# Designing a minibinder against a DUF7344 protein

A phenylalanine near the N terminus is the most distinctive residue of this site, a large, nonpolar ring with aspartates a turn or less away. It belongs to our target, a DUF7344 domain-containing protein from Halobacteriales. All structures and outcomes here are model predictions, and experiments might show something different.

Target sequence: MLDTDAVFDVLAVRRRRYVLYALLEADGGLALADLAGLIAAAEASRPITAVAGACRRVAADLARTHLPALDREGLVEYDREREHASLADGHDRATSYLELASRYERPPTAATQGDTEPGR

Starting binder, a helical design of 71 residues: MEKETLRELLSLLKEFAARRGDDATYRFVEDQEEALDRDEFDEEEFAAYFVEQLRRYYLEKRREERERRRQ

The predicted pose of the binder on its target:
Amino acid sequence: MLDTDAVFDVLAVRRRRYVLYALLEADGGLALADLAGLIAAAEASRPITAVAGACRRVAADLARTHLPALDREGLVEYDREREHASLADGHDRATSYLELASRYERPPTAATQGDTEPGR
Amino acid sequence: MEKETLRELLSLLKEFAARRGDDATYRFVEDQEEALDRDEFDEEEFAAYFVEQLRRYYLEKRREERERRRQ
Repeated sequence: MLDTDAVFDVLAVRRRRYVLYALLEADGGLALADLAGLIAAAEASRPITAVAGACRRVAADLARTHLPALDREGLVEYDREREHASLADGHDRATSYLELASRYERPPTAATQGDTEPGR
Repeated sequence: MEKETLRELLSLLKEFAARRGDDATYRFVEDQEEALDRDEFDEEEFAAYFVEQLRRYYLEKRREERERRRQ
């Protein structure tokens, strides 16, 4: 069931990790456009309002490449017709690795990736 | 993090190391498993090691992709 190489193939790609981070904070998933905005802001270390031009490119990339890959691995449920992504039942082990990675790959010195995601 | 969850993550990294022939990582995981049993497990140390393995794997995949494109 869980292919170790497949998990690491997915987690090695930063944008795919960012998709999963965003969905872990969301209740019930996110629309593709909203997900793209969060990722564009995090990648630029700028507020969403400052990256409107990049959001479209990120959304296209997510829809073409990353969300289908995450869906194939059972980590995300991607509804292409509705343009909606949510966590799939099989996300638990990848999610645990992401919790570890998020502790390290986000340095304590600065919140350069949209640090004020409210802890709702 | 829960001990049970940490043990599962260690097991996965161990399997990953074994499939790559990465003896150093395999032995590191064995040491971490023993540390977990003795309540001496350092989550920060493990997280740093894990992220470094992801980074190494990413760079390896990029290198392989570039070589394929040259053909």

That phenylalanine is the target's F8. The site is mostly helical and draws on two stretches of the target, T4 to R17 and S96 to E105. The starting binder has no reliable docked position, and it serves as the running best until a variant beats it.

## Trial 1

F16->Y in the binder's helix 1 comes with L54->E and Y58->P in helix 3. None of the old residues has contacts we can trust. Together, the substitutions are predicted to weaken binding to the target, and they are dropped. The placement remains uncertain, though proline generally disrupts a helix and could be a liability here.

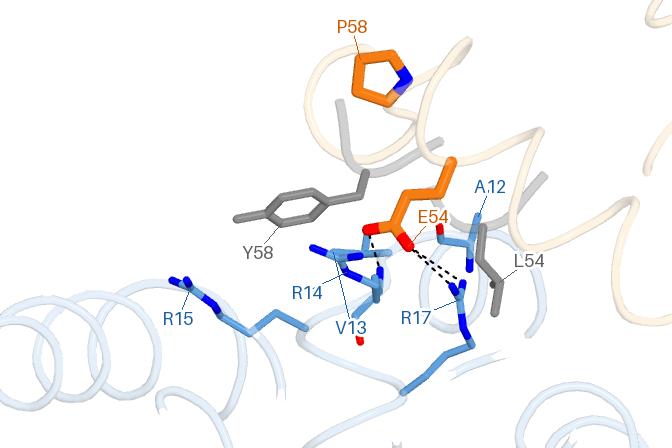
L54->E and Y58->P near target A12, V13 and R17, with the old binder laid onto the new pose, old side chains gray, new ones orange and target residues blue. In every panel, a dashed line is a polar contact in that particular model; the text counts only contacts that most of the models share.

## Trial 2

R19->A in helix 1 and K61->Y in helix 3 remove positive charges from the binder, at positions with no established partners. The sequence containing them is predicted to bind the target more loosely and is set aside. With neither version docked convincingly, contacts cannot tell us why.

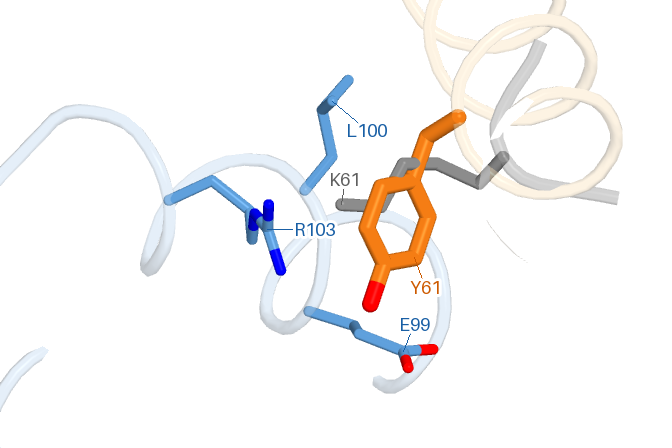
K61->Y near target E99, L100 and R103, with the old binder laid onto the new pose.

## Trial 3

A48->W and L54->F put aromatic rings on the binder's helix 3, where the old contacts are likewise unknown. This variant's computed affinity for the target decreases, so the starting design stays. The added hydrophobic bulk yields no dependable pose, and I cannot separate the two effects.

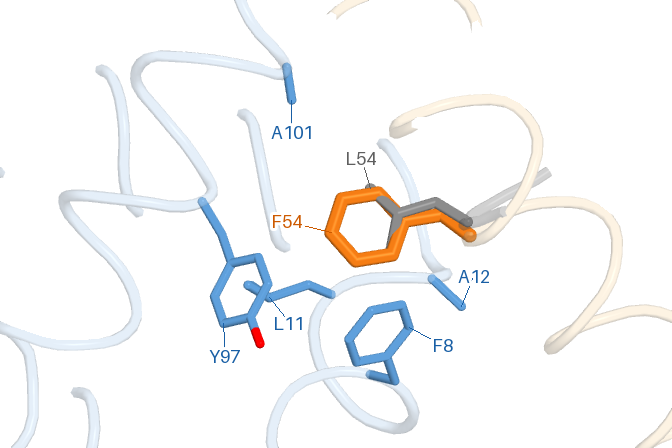
L54->F with target F8, L11, A12, Y97 and A101.

## Trial 4

Q32->K adds a positive charge to the binder's helix 2, replacing a glutamine with no known partner. In predicted binding, this presumably puts the binder on par with the running best, and it is not kept. K32 makes no consistent contact with the target, which may be why it matters so little.

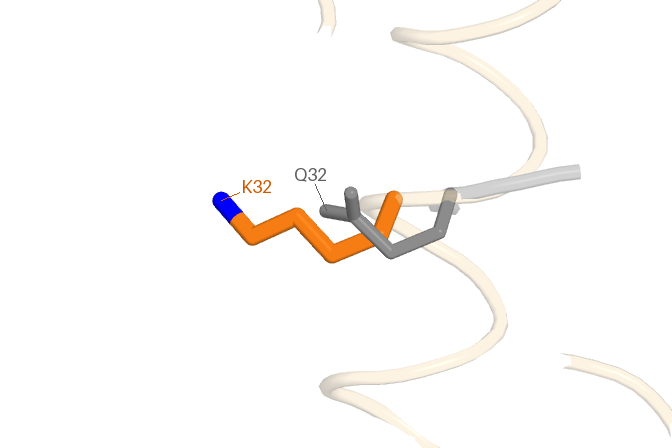
Q32->K, with no target residue close enough to draw.

## Trial 5

S11->E puts an acid on the binder's helix 1 in place of a serine whose contacts are undefined. In the modelled complex, this is roughly an affinity-neutral change. The docking is still unresolved, and we stay with the starting sequence.

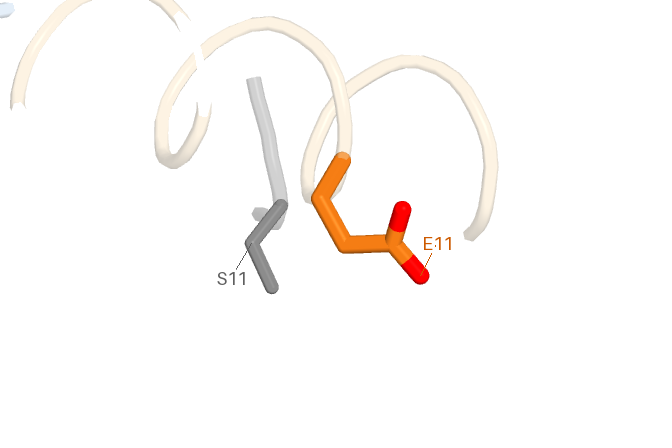
S11->E, with no target residue near enough to show.

## Trial 6

The binder takes L12->N in helix 1, along with Y58->H and K61->R in helix 3, all at positions without assignable contacts. My read of the prediction is that this is probably a large gain in affinity. All three are carried forward in the new running best.

We now have an interface to look at. Binder N12 rests against target T4 and hydrogen-bonds to Y97, while H58 lies against target A12. R61 packs against target D9, forms a salt bridge with it and hydrogen-bonds to its backbone. Such directional polar contacts could fix the register of the helices, but no single substitution can take the credit.

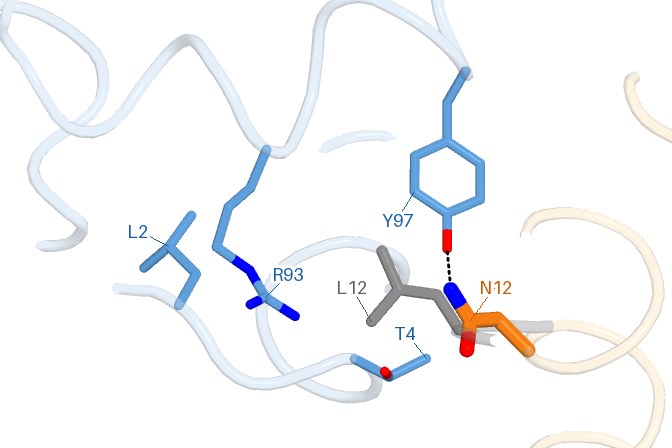
L12->N with target L2, T4, R93 and Y97.

## Trial 7

F16->W enlarges a binder ring that sits against target D5 and F8. A47->F replaces a helix 3 methyl group that touches target L100 and R103. The pair is predicted to weaken binding severely and is discarded. The binder no longer docks reliably. I suspect crowding, since both side chains grow where the surfaces already meet, but either could be responsible.

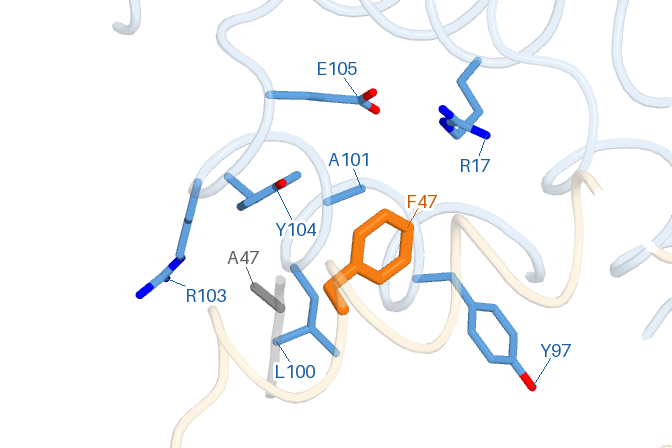
A47->F with nearby target residues including L100, A101, R103 and Y104.

## Trial 8

E43->L, F50->M and Y57->F all fall on the binder's helix 3. E43 forms a salt bridge with target R103, and F50 nestles among target F8, Y97, L100 and A101. Y57 lies over target D9 and A12 and hydrogen-bonds to D9. The sequence containing these substitutions is expected to bind much more loosely, so the running best stands.

L43 touches L100 and R103 but has no charge to offer. M50 keeps only L100 and A101, and F57, lacking the hydroxyl, has no lasting contact. Binder L13 and L54 now reach target F8, while L54 leaves R17. The lost polar bonds and lost aromatic packing could all contribute.

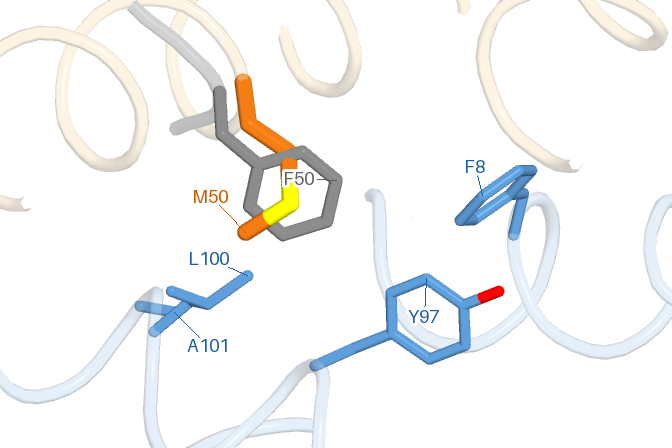
F50->M with target F8, Y97, L100 and A101.

## Trial 9

E44->K reverses the charge of a helix 3 residue that forms a salt bridge with target R103. The variant's predicted affinity decreases, and the glutamate stays. K44 only grazes R103, binder E43 stops packing against that arginine, and binder Y57 loses its hydrogen bond to target D9. Giving up an acid beside R103 is the likely cost, perhaps compounded by repulsion.

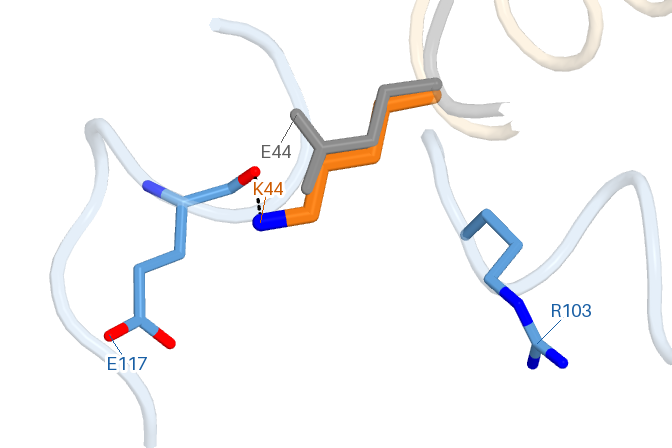
E44->K near target R103 and E117, with the old binder laid onto the new pose.

## Trial 10

L9->Y in helix 1 accompanies E44->Y and F46->I in helix 3. Binder L9 lies against target S96, Y97 and L100, E44 pairs with R103, and F46 touches L100. By prediction, the combination presumably makes the binder inferior to the running best, and it is dropped.

Y9 keeps the same neighbors and adds a hydrogen bond to the S96 backbone, I46 still meets L100, and Y44 lies against Y104. However, the salt bridge from position 44 is gone, as is the packing of binder E43 on R103 and of R61 on target D9. Losing the acid would fit trial 9, though the other substitutions may share the blame.

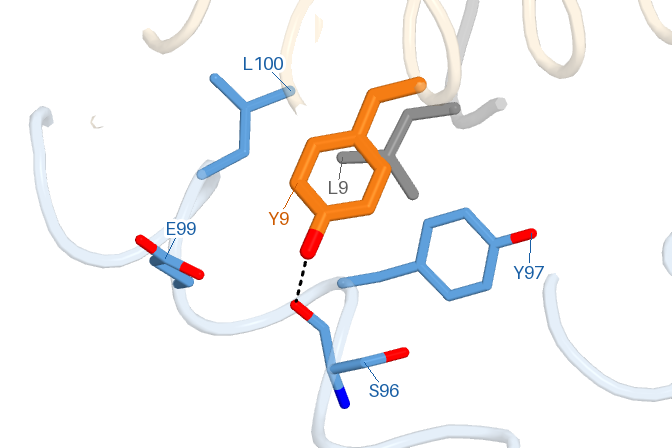
L9->Y with target S96, Y97, E99 and L100.

## Trial 11

A48->R lengthens a helix 3 residue of the binder that touches target Y104. The calculation makes this an essentially affinity-neutral change, and it is not adopted here. R48 also lies against Y104 and finds no new partner, so the position seems to have room for a long side chain without much reward.

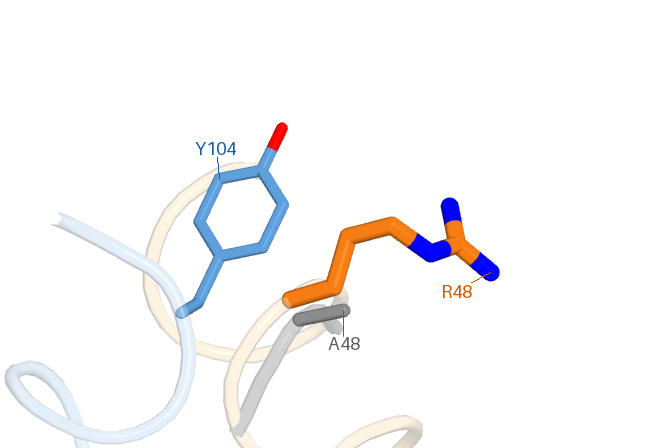
A48->R beside target Y104.

## Trial 12

A48->R now comes with D22->N in a binder loop. The alanine touches target Y104, while the aspartate has no regular contact with the target. Going by the model, my read is a probable gain in affinity, and both substitutions enter the running best.

R48 again meets Y104, and N22 makes no persistent contact. Since A48->R alone did little, the difference points to D22->N, by itself or in concert with the arginine. The contacts do not explain it.

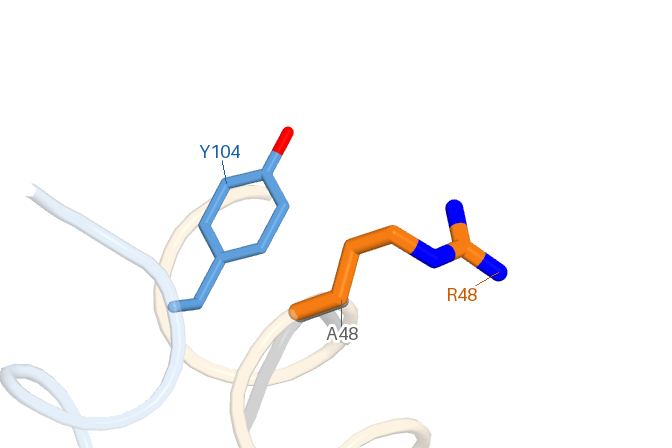
A48->R, made together with D22->N, beside target Y104.

## Trial 13

L54->W replaces a leucine on the binder's helix 3 that fits against target L11, A12 and R17. This is predicted to weaken binding sharply, so the leucine stays.

W54 keeps those neighbors, reaches F8 and Y97, and hydrogen-bonds to the F8 backbone. Meanwhile, binder F50 loses touch with target A101. My inference is that the indole is too large and disturbs the adjacent packing, at a cost its extra contacts cannot repay.

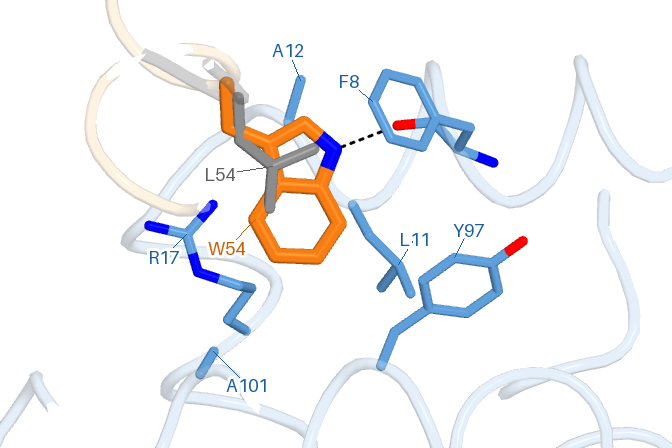
L54->W with target F8, L11, A12, R17, Y97 and A101.

## Trial 14

R48->Y, V51->A and L54->E run along one face of the binder's helix 3. R48 touches target Y104, V51 meets A101 and Y104, and L54 contacts L11, A12 and R17. The resulting sequence is computed to bind far more loosely and is not kept.

No trustworthy pose survives. Shrinking V51 may leave a gap, and E54 would put a charge against nonpolar L11 and A12, even with R17 nearby. The individual effects remain unresolved.

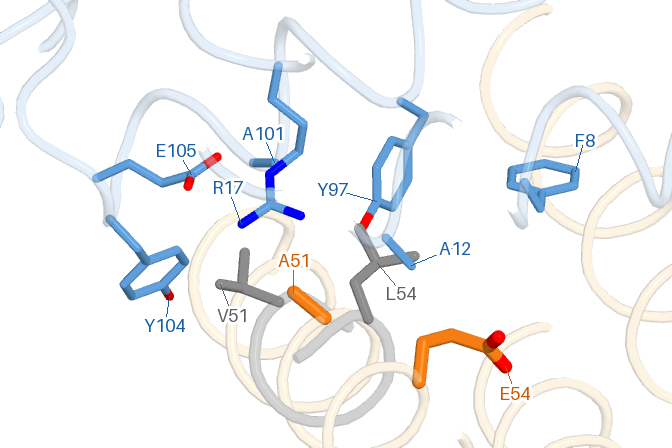
L54->E and V51->A with target residues including A12, R17, A101 and Y104.

## Trial 15

F50->L swaps out the binder ring lying among target F8, Y97, L100 and A101. The variant's modelled affinity falls steeply, and we keep F50. Of those partners, L50 retains only Y97. Binder M1 now touches target S96 and L6 touches L100, suggesting a shifted fit. Leucine, like methionine earlier, seems unable to span this pocket.

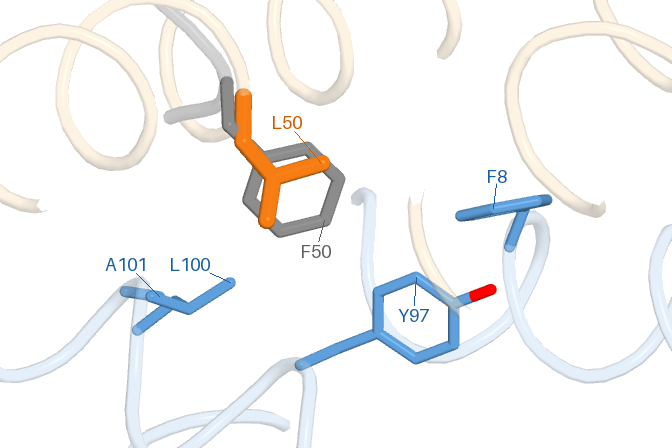
F50->L with target F8, Y97, L100 and A101.

## Trial 16

F50->W puts a larger ring at the same binder position, against target F8, Y97, L100 and A101. In predicted binding, it presumably leaves the binder far inferior to the running best, which stands. W50 holds on to F8 and L100 but loses Y97 and A101. With both smaller and larger replacements faring badly, the pocket appears to select for the shape of a phenyl ring.

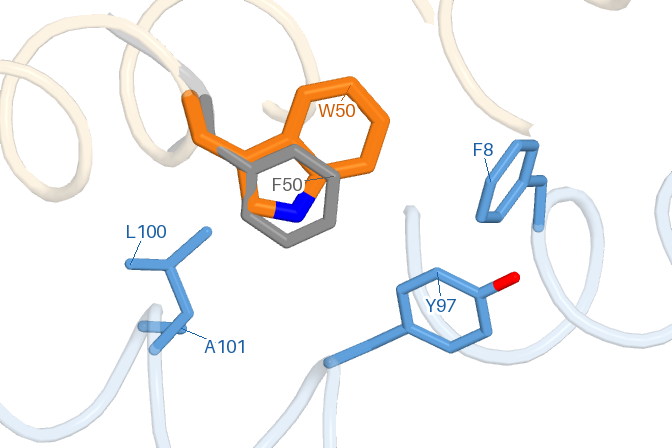
F50->W with target F8, Y97, L100 and A101.

## Trial 17

L9->I moves the branch point of a helix 1 side chain that contacts target S96, Y97 and L100. For the computed complex, this is an affinity-enhancing change, and it joins the running best. Binder I9 has exactly the same partners, so contacts alone give no explanation. Its shape may simply sit more snugly on that surface.

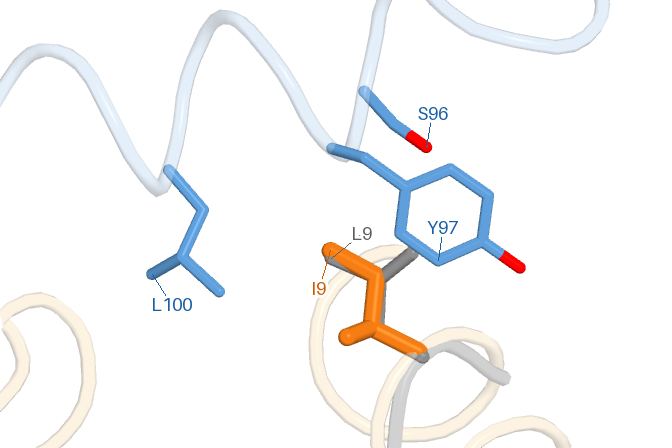
L9->I with target S96, Y97 and L100.

## Trial 18

L59->I makes the same swap on the binder's helix 3, where the leucine has no stable contact with the target. I read the prediction as probably no real difference in affinity, and L59 is retained. I59 does not engage the target either, which likely accounts for the indifference.

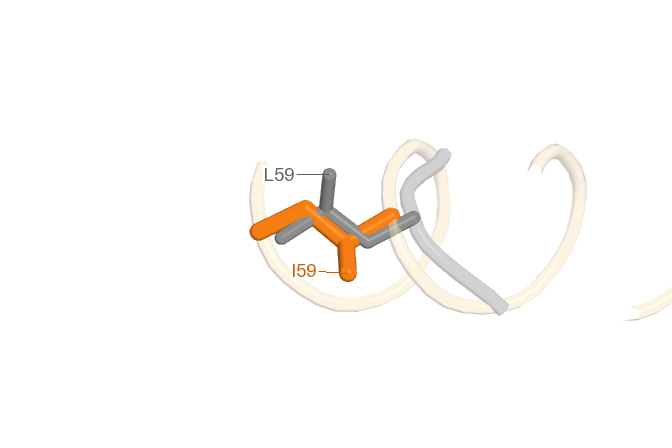
L59->I, with no target residue within drawing range.

## What the predictions favor

The overall best is the design from trial 17, carrying L9->I, L12->N, D22->N, A48->R, Y58->H and K61->R. It has a confidently modelled interface and is predicted to bind far better than the start.

Final binder: MEKETLREILSNLKEFAARRGNDATYRFVEDQEEALDRDEFDEEEFARYFVEQLRRYHLERRREERERRRQ

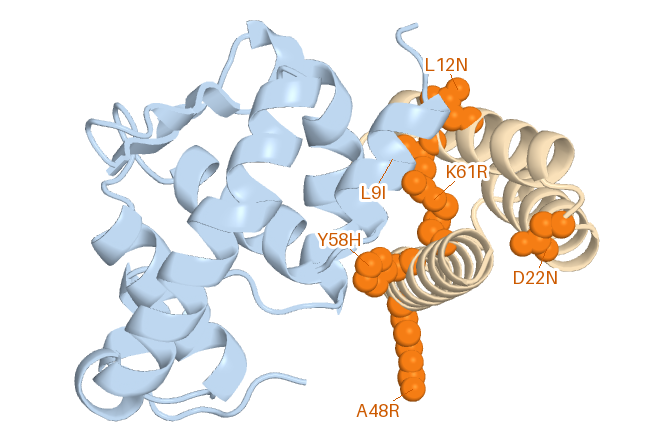
The whole final complex, with the target pale blue, the binder pale orange and side chains that differ from the start as orange spheres.

The predictions favor a closely fitted hydrophobic center, supplied by binder helices 1 and 3. The clearest preferences are phenylalanine at binder position 50, against target F8, Y97, L100 and A101, and leucine at 54, against L11, A12 and R17. Isoleucine suits position 9, over S96, Y97 and L100. Binder F16 on target F8, F46 and A47 on L100, and V51 on A101 and Y104 extend this surface, though none was varied alone.

Around that center, the favored design matches the target's polar groups. Binder Y57 and R61 engage target D9, R19 pairs with D5, N12 hydrogen-bonds to Y97, and H58 covers A12 and V13. Facing target R103, acids are preferred: E43 makes the final salt bridge, and both variants that replaced E44 fared worse. Position 48 accepts alanine or arginine against Y104.

The predictions argue against resizing F50, putting tryptophan at 54 or placing a positive charge at 44. Less certainly, they discourage extra bulk at 16 and 47, a charge at 54 and loss of the Y57 hydroxyl. On this surface, a good fit appears to count for more than added contacts.